The nanobody covers a helical surface of a WXG100 family type VII secretion target from Campylobacterales, where hydrophobic side chains lie beside a more polar, charged stretch. All structures and binding outcomes described here are computed predictions, and none comes from an experiment.

Target sequence: MAMVHNNPDSMERFANDLRRFIDEIQNALNSLNGAYVALGEDWQDNKRVEFDENMIGISHSISRFSNYADESIHYILRKATELRQYQGS

Starting nanobody: EVQLVESGGGLVQPGGSLTLSCAASGSTSSIYAMAWYRQAPGKKRELVAEITSGGSTEYMDSVKGRFTISRDNAKNSVYLQMNSLRAEDTAVYYCAAFVVINLFSYTDHWGQGTLVTVSS

Predicted starting complex, target first:
């Protein structure tokens, strides 16, 4: 069993990077929606229908990842706080 | 707007069974998926089971073979059949609905939760 070296500063940095990553995904999805709305009826075939179905599933998967990431961010930040208290930094 | 009401929680002995129900009302036609989550004291909320509007299901590993999610489209309801219950299943169980706003965004609606206690 490895008792892993844990660095609270590095853990906090990663949690902040993960939070920023989630925000960037949300912004990208909003931008793509704008482009999709502008496309309107200019693309109408069976491939448009297939795209819509897959995109809904992808959006659902992103939601589940975002929920997992939020829980992971909370855990990492709490653990970093506990480590600082224990290590007496 | 979507509203979710859970029921069916209670006290049960290890090895016992419970059925949780979640009734959705309001703007239910845009629900893509409904799910059960659970949260034990001091732990993070975790996905237990999910069913999509197309009927696809997913389960967390520890409940596979013991829990079954199902739905009744006519009643806009989902059910969680929980068999072979263990002490570790003790938690508040939440119903969630993933409502599609557009292809690229959604909103989550949550019930208030129903307590399941597995104890001798």
């Amino acid at each position: 069993m490895a008792m892993v070296h844990n660095n609270p500063d590095s853990m906090e940095r990663f949690a902040n990077d993960l939070r920023r990553f989630i925000d960037e995904i949300q912004n990208a999805l909003n931008s793509l929606n704008g482009a999709y709305v502008a496309l309107g009826e200019d693309w109408q075939d069976n491939k448009r229908v297939e795209f819509d179905e897959n995109m809904i599933g992808i959006s659902h998967s992103i939601s589940r990842f975002s929920n997992y990431a939020d829980e992971s961010i909370h855990y990492i930040l709490r653990k970093a706080t506990e480590l600082r208290q224990y290590q007496g930094s | 707007e979507v509203q979710l009401v859970e029921s069916g929680g209670g006290l049960v002995q290890p090895g016992g069974s419970l059925t949780l129900s979640c009734a959705a009302s309001g703007s239910t036609s845009s629900i893509y998926a409904m799910a059960w989550y659970r949260q034990a004291p001091g732990k993070k909320r975790e996905l237990v089971a999910e069913i999509t509007s197309g009927g696809s299901t997913e389960y967390m590993d520890s409940v596979k073979g013991r829990f079954t999610i199902s739905r009744d489209n006519a009643k806009n309801s989902v059910y969680l059949q929980m068999n072979s219950l263990r002490a570790e299943d003790t938690a508040v169980y939440y119903c969630a609905a993933f409502v599609v706003i557009n292809l690229f965004s959604y909103t989550d609606h949550w019930g208030q939760g129903t307590l399941v206690t597995v104890s001798s």

Residues are numbered sequentially along each chain, not by an antibody scheme. Each round modifies the baseline, meaning the best design so far.

## Round 1: positions 33 and 105

With tyrosine in place of Ala33 in CDR1 and isoleucine in place of Ser105 in CDR3, the design scores below the starting baseline. Ala33 rests against target His60, while Ser105 has no stable partner. The variant has no reliable binding pose. Crowding near His60 is plausible, but either substitution could be responsible.

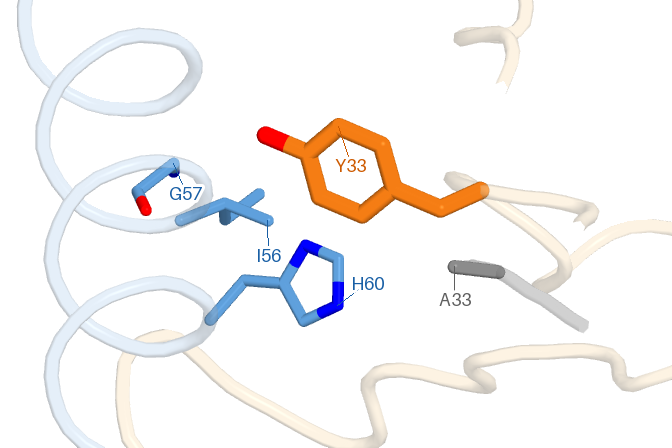
Tyrosine (orange) in place of Ala33 (gray), with target Ile56, Gly57 and His60 in blue. Dashes in these pictures mark polar contacts in a single prediction; the description keeps to bonds found in a majority of the models.

## Round 2: position 105

Glutamine in place of Ser105 scores above the baseline and is carried forward. The new side chain meets target Asn33, probably because its extra length lets a polar group reach a surface that serine misses.

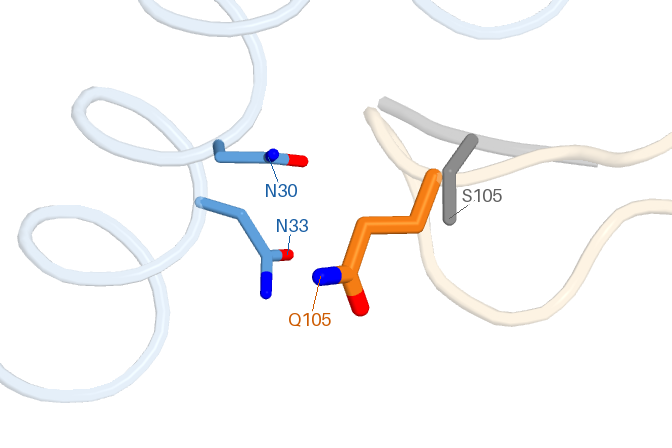
Glutamine in place of Ser105, near target Asn30 and Asn33.

## Round 3: position 108

Arginine in place of Asp108 in CDR3 scores far below the baseline. Aspartate hydrogen-bonds to target Ser63 and Asn67, whereas the variant cannot be placed with confidence. In this background, the longer, oppositely charged side chain apparently fails to replace those bonds.

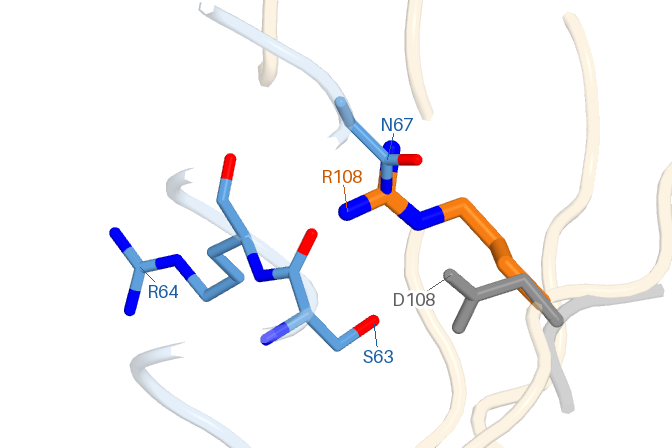
Arginine in place of Asp108, overlaid on the baseline pose beside target Ser63, Arg64 and Asn67.

## Round 4: position 102

Putting glycine in place of Asn102 in CDR3 gives a design that scores below the baseline. A light touch on target Asn33 disappears. Binder Phe104 also loses target Leu29, and binder Asp108 loses its bond to target Asn67, so glycine may be loosening the loop.

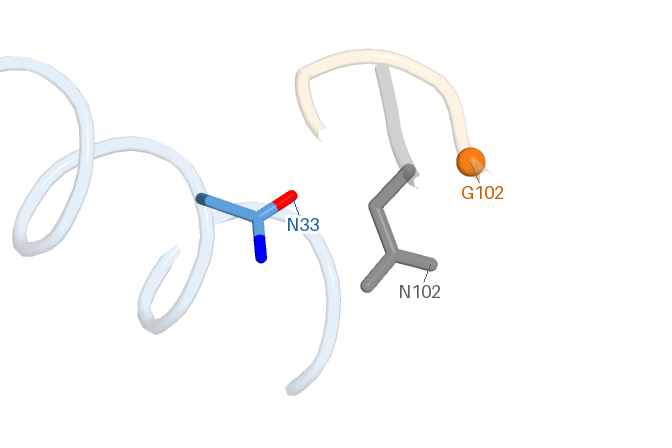
Glycine in place of Asn102, near target Asn33.

## Round 5: positions 50 and 102

Aspartate in place of Glu50 in CDR2, together with glycine in place of Asn102, scores about level with the baseline, and neither is kept. The shorter acid preserves the hydrogen bond to target His60 and the salt bridge to target Arg64, while its packing shifts from the histidine to the arginine. Glycine again has no lasting contact. Since it is unfavorable alone, aspartate may be compensating.

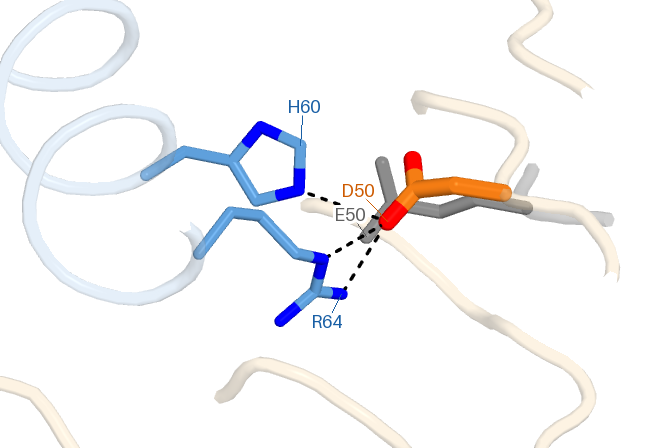
Aspartate in place of Glu50, with target His60 and Arg64.

## Round 6: positions 106 and 108

Combining phenylalanine in place of Tyr106 with arginine in place of Asp108 scores above the baseline, and both CDR3 substitutions stay. Tyrosine lies against target Ser59 and Ser63, and phenylalanine adds Ile56 and His60. Arg108 trades aspartate's hydrogen bonds for packing against target Asn67 and a salt bridge to Glu71. Binder Phe98 shifts from target Ser59 and Ser63 to Arg64.

Only the hydroxyl at position 106 separates this design from round 3, which suggests that removing it lets the loop accommodate arginine.

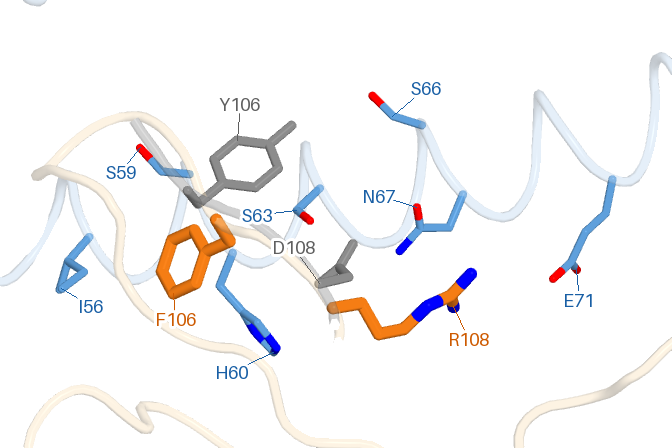
Phenylalanine in place of Tyr106 and arginine in place of Asp108, with target Ile56, His60, Asn67 and Glu71.

## Round 7: positions 102 and 104

With glutamate in place of both Asn102 and Phe104, the design scores far below the baseline. Asn102 touches target Asn33, and Phe104 sits among target Leu29, Leu32, Asn33, Tyr36 and Met55. No dependable pose emerges for the variant. Putting a charge into that largely hydrophobic patch is a likely cost, though the two effects are not separated.

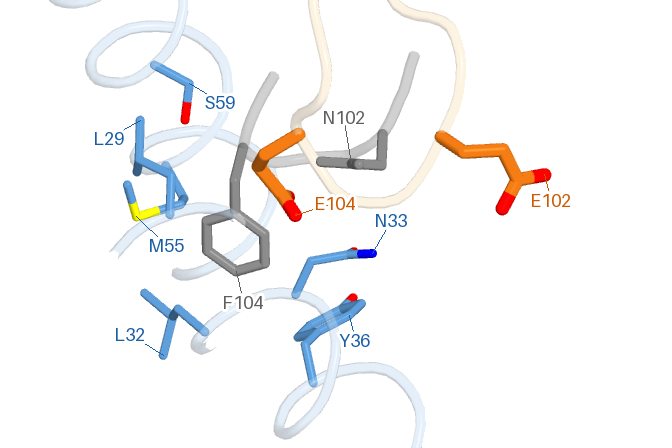
Glutamate in place of Asn102 and Phe104, overlaid on the baseline pose near target Leu29, Asn33, Tyr36 and Met55.

## Round 8: position 104

Tyrosine in place of Phe104 scores far below the baseline. One added hydroxyl leaves the binding pose uncertain. The hydrophobic patch around the phenylalanine may offer that group neither room nor a hydrogen-bond partner.

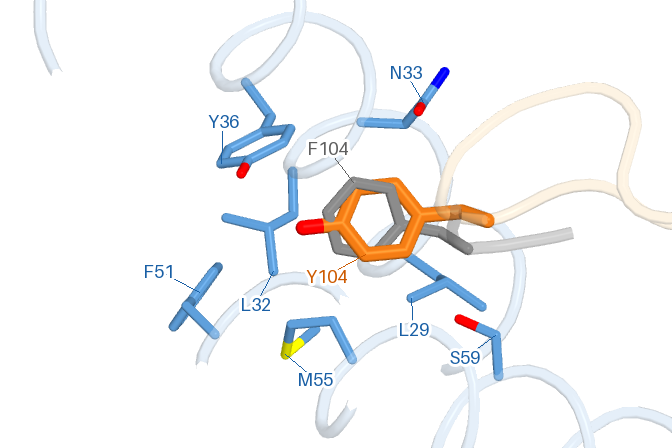
Tyrosine in place of Phe104, among target Leu29, Leu32, Tyr36, Phe51 and Met55.

## Round 9: positions 106 and 108

The pairing of histidine in place of Phe106 and aspartate in place of Arg108 scores below the baseline. Histidine keeps target Ser59 and His60 and hydrogen-bonds to the Ile56 backbone, but loses Ser63. Aspartate only grazes target Asn67, and the bridge to Glu71 is gone. Either loss could matter.

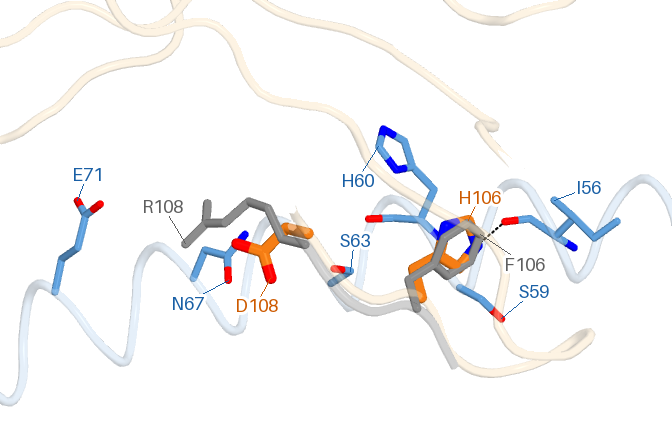
Histidine in place of Phe106 and aspartate in place of Arg108, with target Ile56, His60, Asn67 and Glu71.

## Round 10: positions 50 and 103

A design with tyrosine in place of both Glu50 and Leu103 scores far below the baseline. Glu50 bonds to target His60 and Arg64. Leu103, in CDR3, nestles against target Tyr36, Asp52, Met55 and Ile56, with a backbone hydrogen bond to Ser59. The variant finds no convincing pose, perhaps through lost charge pairing, excess bulk or both.

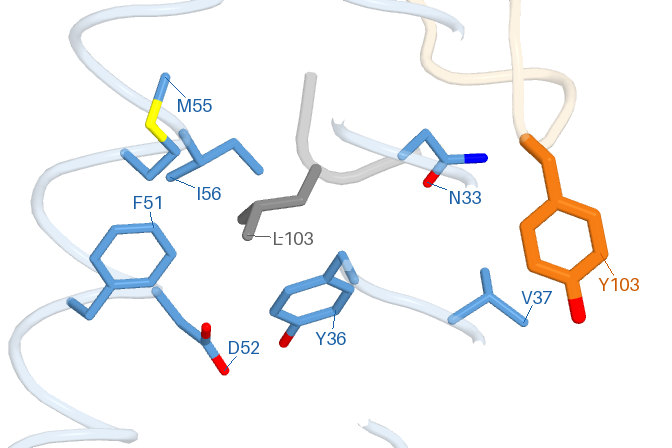
Tyrosine in place of Leu103, overlaid on the baseline pose among target Tyr36, Asp52, Met55 and Ile56.

## Round 11: position 105

Tyrosine in place of Gln105 scores below the baseline. Glutamine now brushes target Gln26, Leu29 and Asn30, while the ring settles on Gln26 alone. A flexible amide may suit this mostly polar edge better.

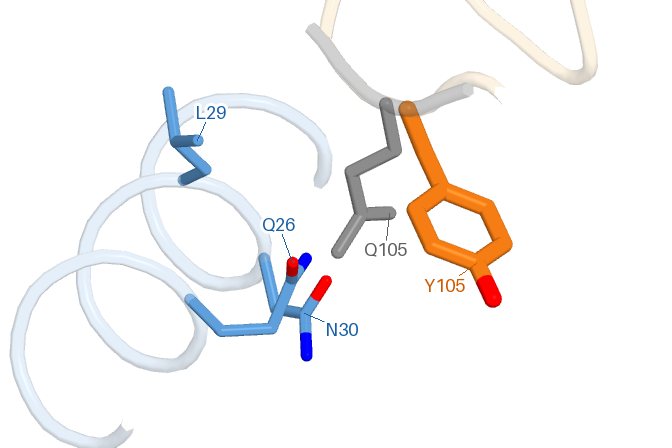
Tyrosine in place of Gln105, near target Gln26, Leu29 and Asn30.

## Round 12: position 108

With glutamate in place of Arg108, the nanobody scores below the baseline. Glutamate hydrogen-bonds to target Ser63 and Asn67, and binder Arg45 takes over the bridge to target Glu71. Binder Phe106 loses target Ser63, however, and the new bonds apparently do not cover the losses.

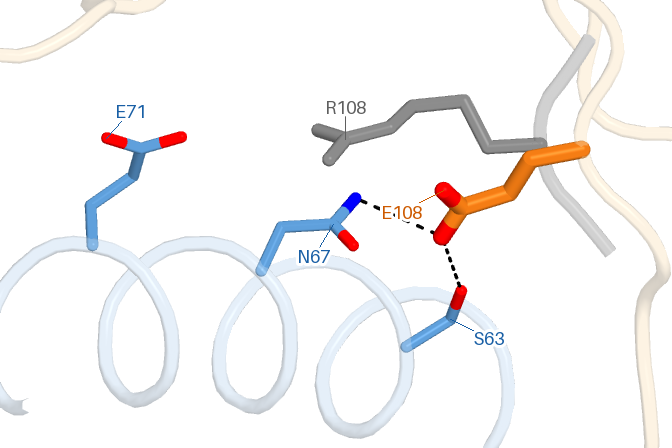
Glutamate in place of Arg108, with target Ser63, Asn67 and Glu71.

## Round 13: position 108

Tyrosine in place of Arg108 scores below the baseline. The neutral ring skims target Ser63, Arg64 and Asn67 and cannot form the salt bridge to Glu71. Binder Phe106 also loses target His60, and binder Asn102 loses target Asn33, suggesting a disturbance along the loop.

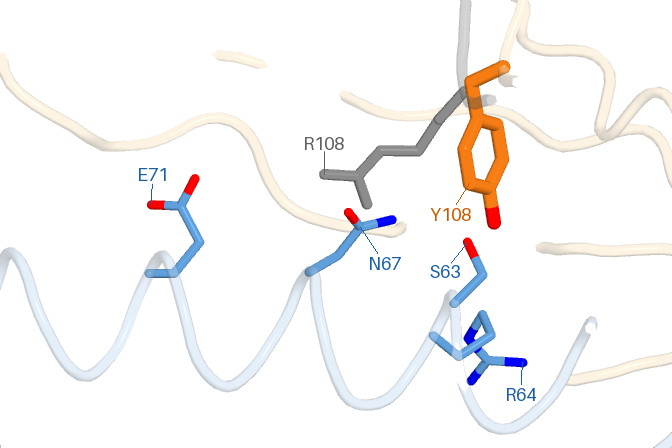
Tyrosine in place of Arg108, with target Ser63, Arg64, Asn67 and Glu71.

## Round 14: positions 32 and 98

Together, glutamine in place of Tyr32 in CDR1 and asparagine in place of Phe98 in CDR3 score far below the baseline. Tyr32 covers target Ile56 and His60, and Phe98 covers target His60 and Arg64. With smaller amides replacing both rings, the pose becomes unreliable, possibly from lost packing. Neither substitution can be blamed individually.

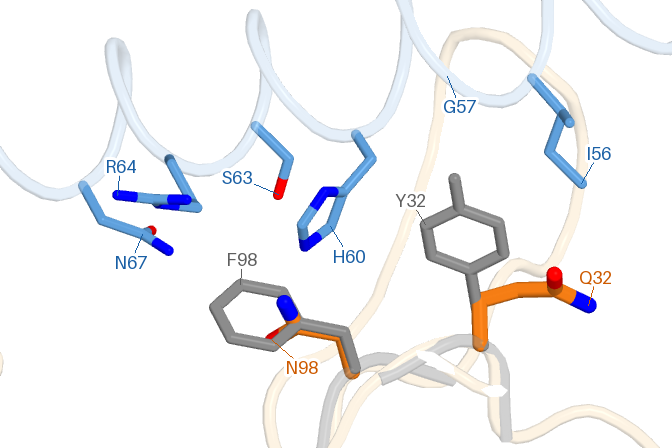
Glutamine in place of Tyr32 and asparagine in place of Phe98, overlaid on the baseline pose near target Ile56, His60 and Arg64.

## Round 15: position 98

Proline in place of Phe98 scores far above the baseline and is kept. It retains target His60 and gives up Arg64, so the new contacts arise elsewhere. In the nanobody framework, Lys44 hydrogen-bonds to target Ser72 and Arg45 pairs with target Glu71, while in CDR3 Phe104 reaches target Phe51. Proline restricts the backbone and may set the base of the loop so that the whole nanobody seats better.

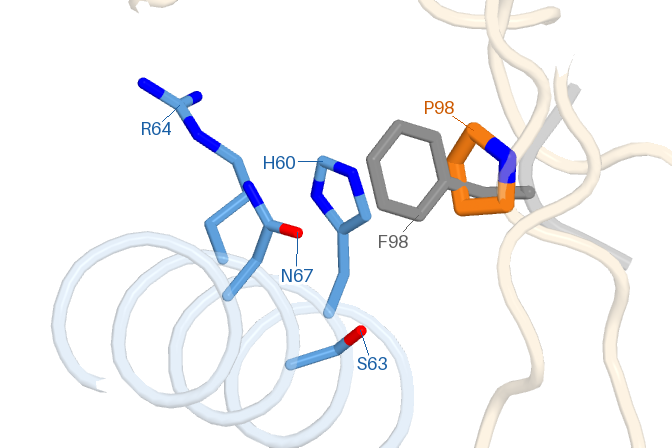
Proline in place of Phe98, with target His60, Ser63, Arg64 and Asn67.

## Round 16: position 106

With tyrosine in place of Phe106, the design scores far below the baseline. Phenylalanine fits against target Ile56, Ser59, His60 and Ser63, while the variant has no trustworthy pose. The starting design accommodates tyrosine here, so the penalty seems to depend on context. As in round 3, it appears when Tyr106 accompanies Arg108.

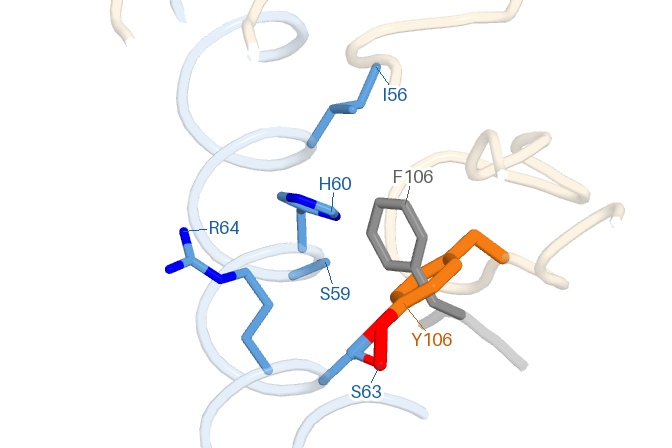
Tyrosine in place of Phe106, with target Ile56, Ser59, His60 and Ser63.

## What this target wants

The best design overall comes from round 15 and scores far above the start, with a confidently predicted interface. It differs by Pro98, Gln105, Phe106 and Arg108.

Final nanobody: EVQLVESGGGLVQPGGSLTLSCAASGSTSSIYAMAWYRQAPGKKRELVAEITSGGSTEYMDSVKGRFTISRDNAKNSVYLQMNSLRAEDTAVYYCAAPVVINLFQFTRHWGQGTLVTVSS

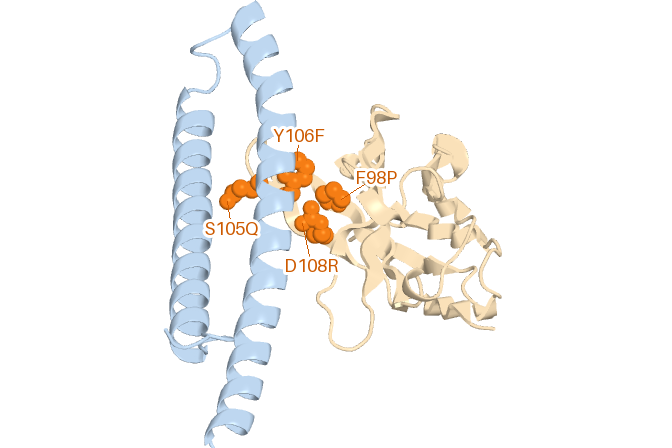
The final complex, with the target pale blue, the nanobody pale orange and side chains that differ from the start as orange spheres.

The predictions favor a hydrophobic CDR3 core. Binder Leu103 and Phe104 occupy the patch around target Tyr36, Phe51 and Met55, while binder Phe106 and Tyr32 cover target Ile56 and His60. Proline is preferred at binder position 98, probably for loop shape.

Around that core, the favored design matches the target's polar groups. Acids at binder positions 50 and 58 pair with target Arg64, framework Lys44 and Arg45 engage target Tyr68, Ser72 and Glu71, and amides at 102 and 105 meet target Asn33 and Asn30. Arginine is favored at 108 when Phe106 is present, although in the final model it contacts target Ser63 and Asn67 rather than Glu71.

The predictions argue against tyrosine at binder positions 104, 105 or 108, glutamate at 108, glycine alone at 102, and Tyr106 alongside Arg108.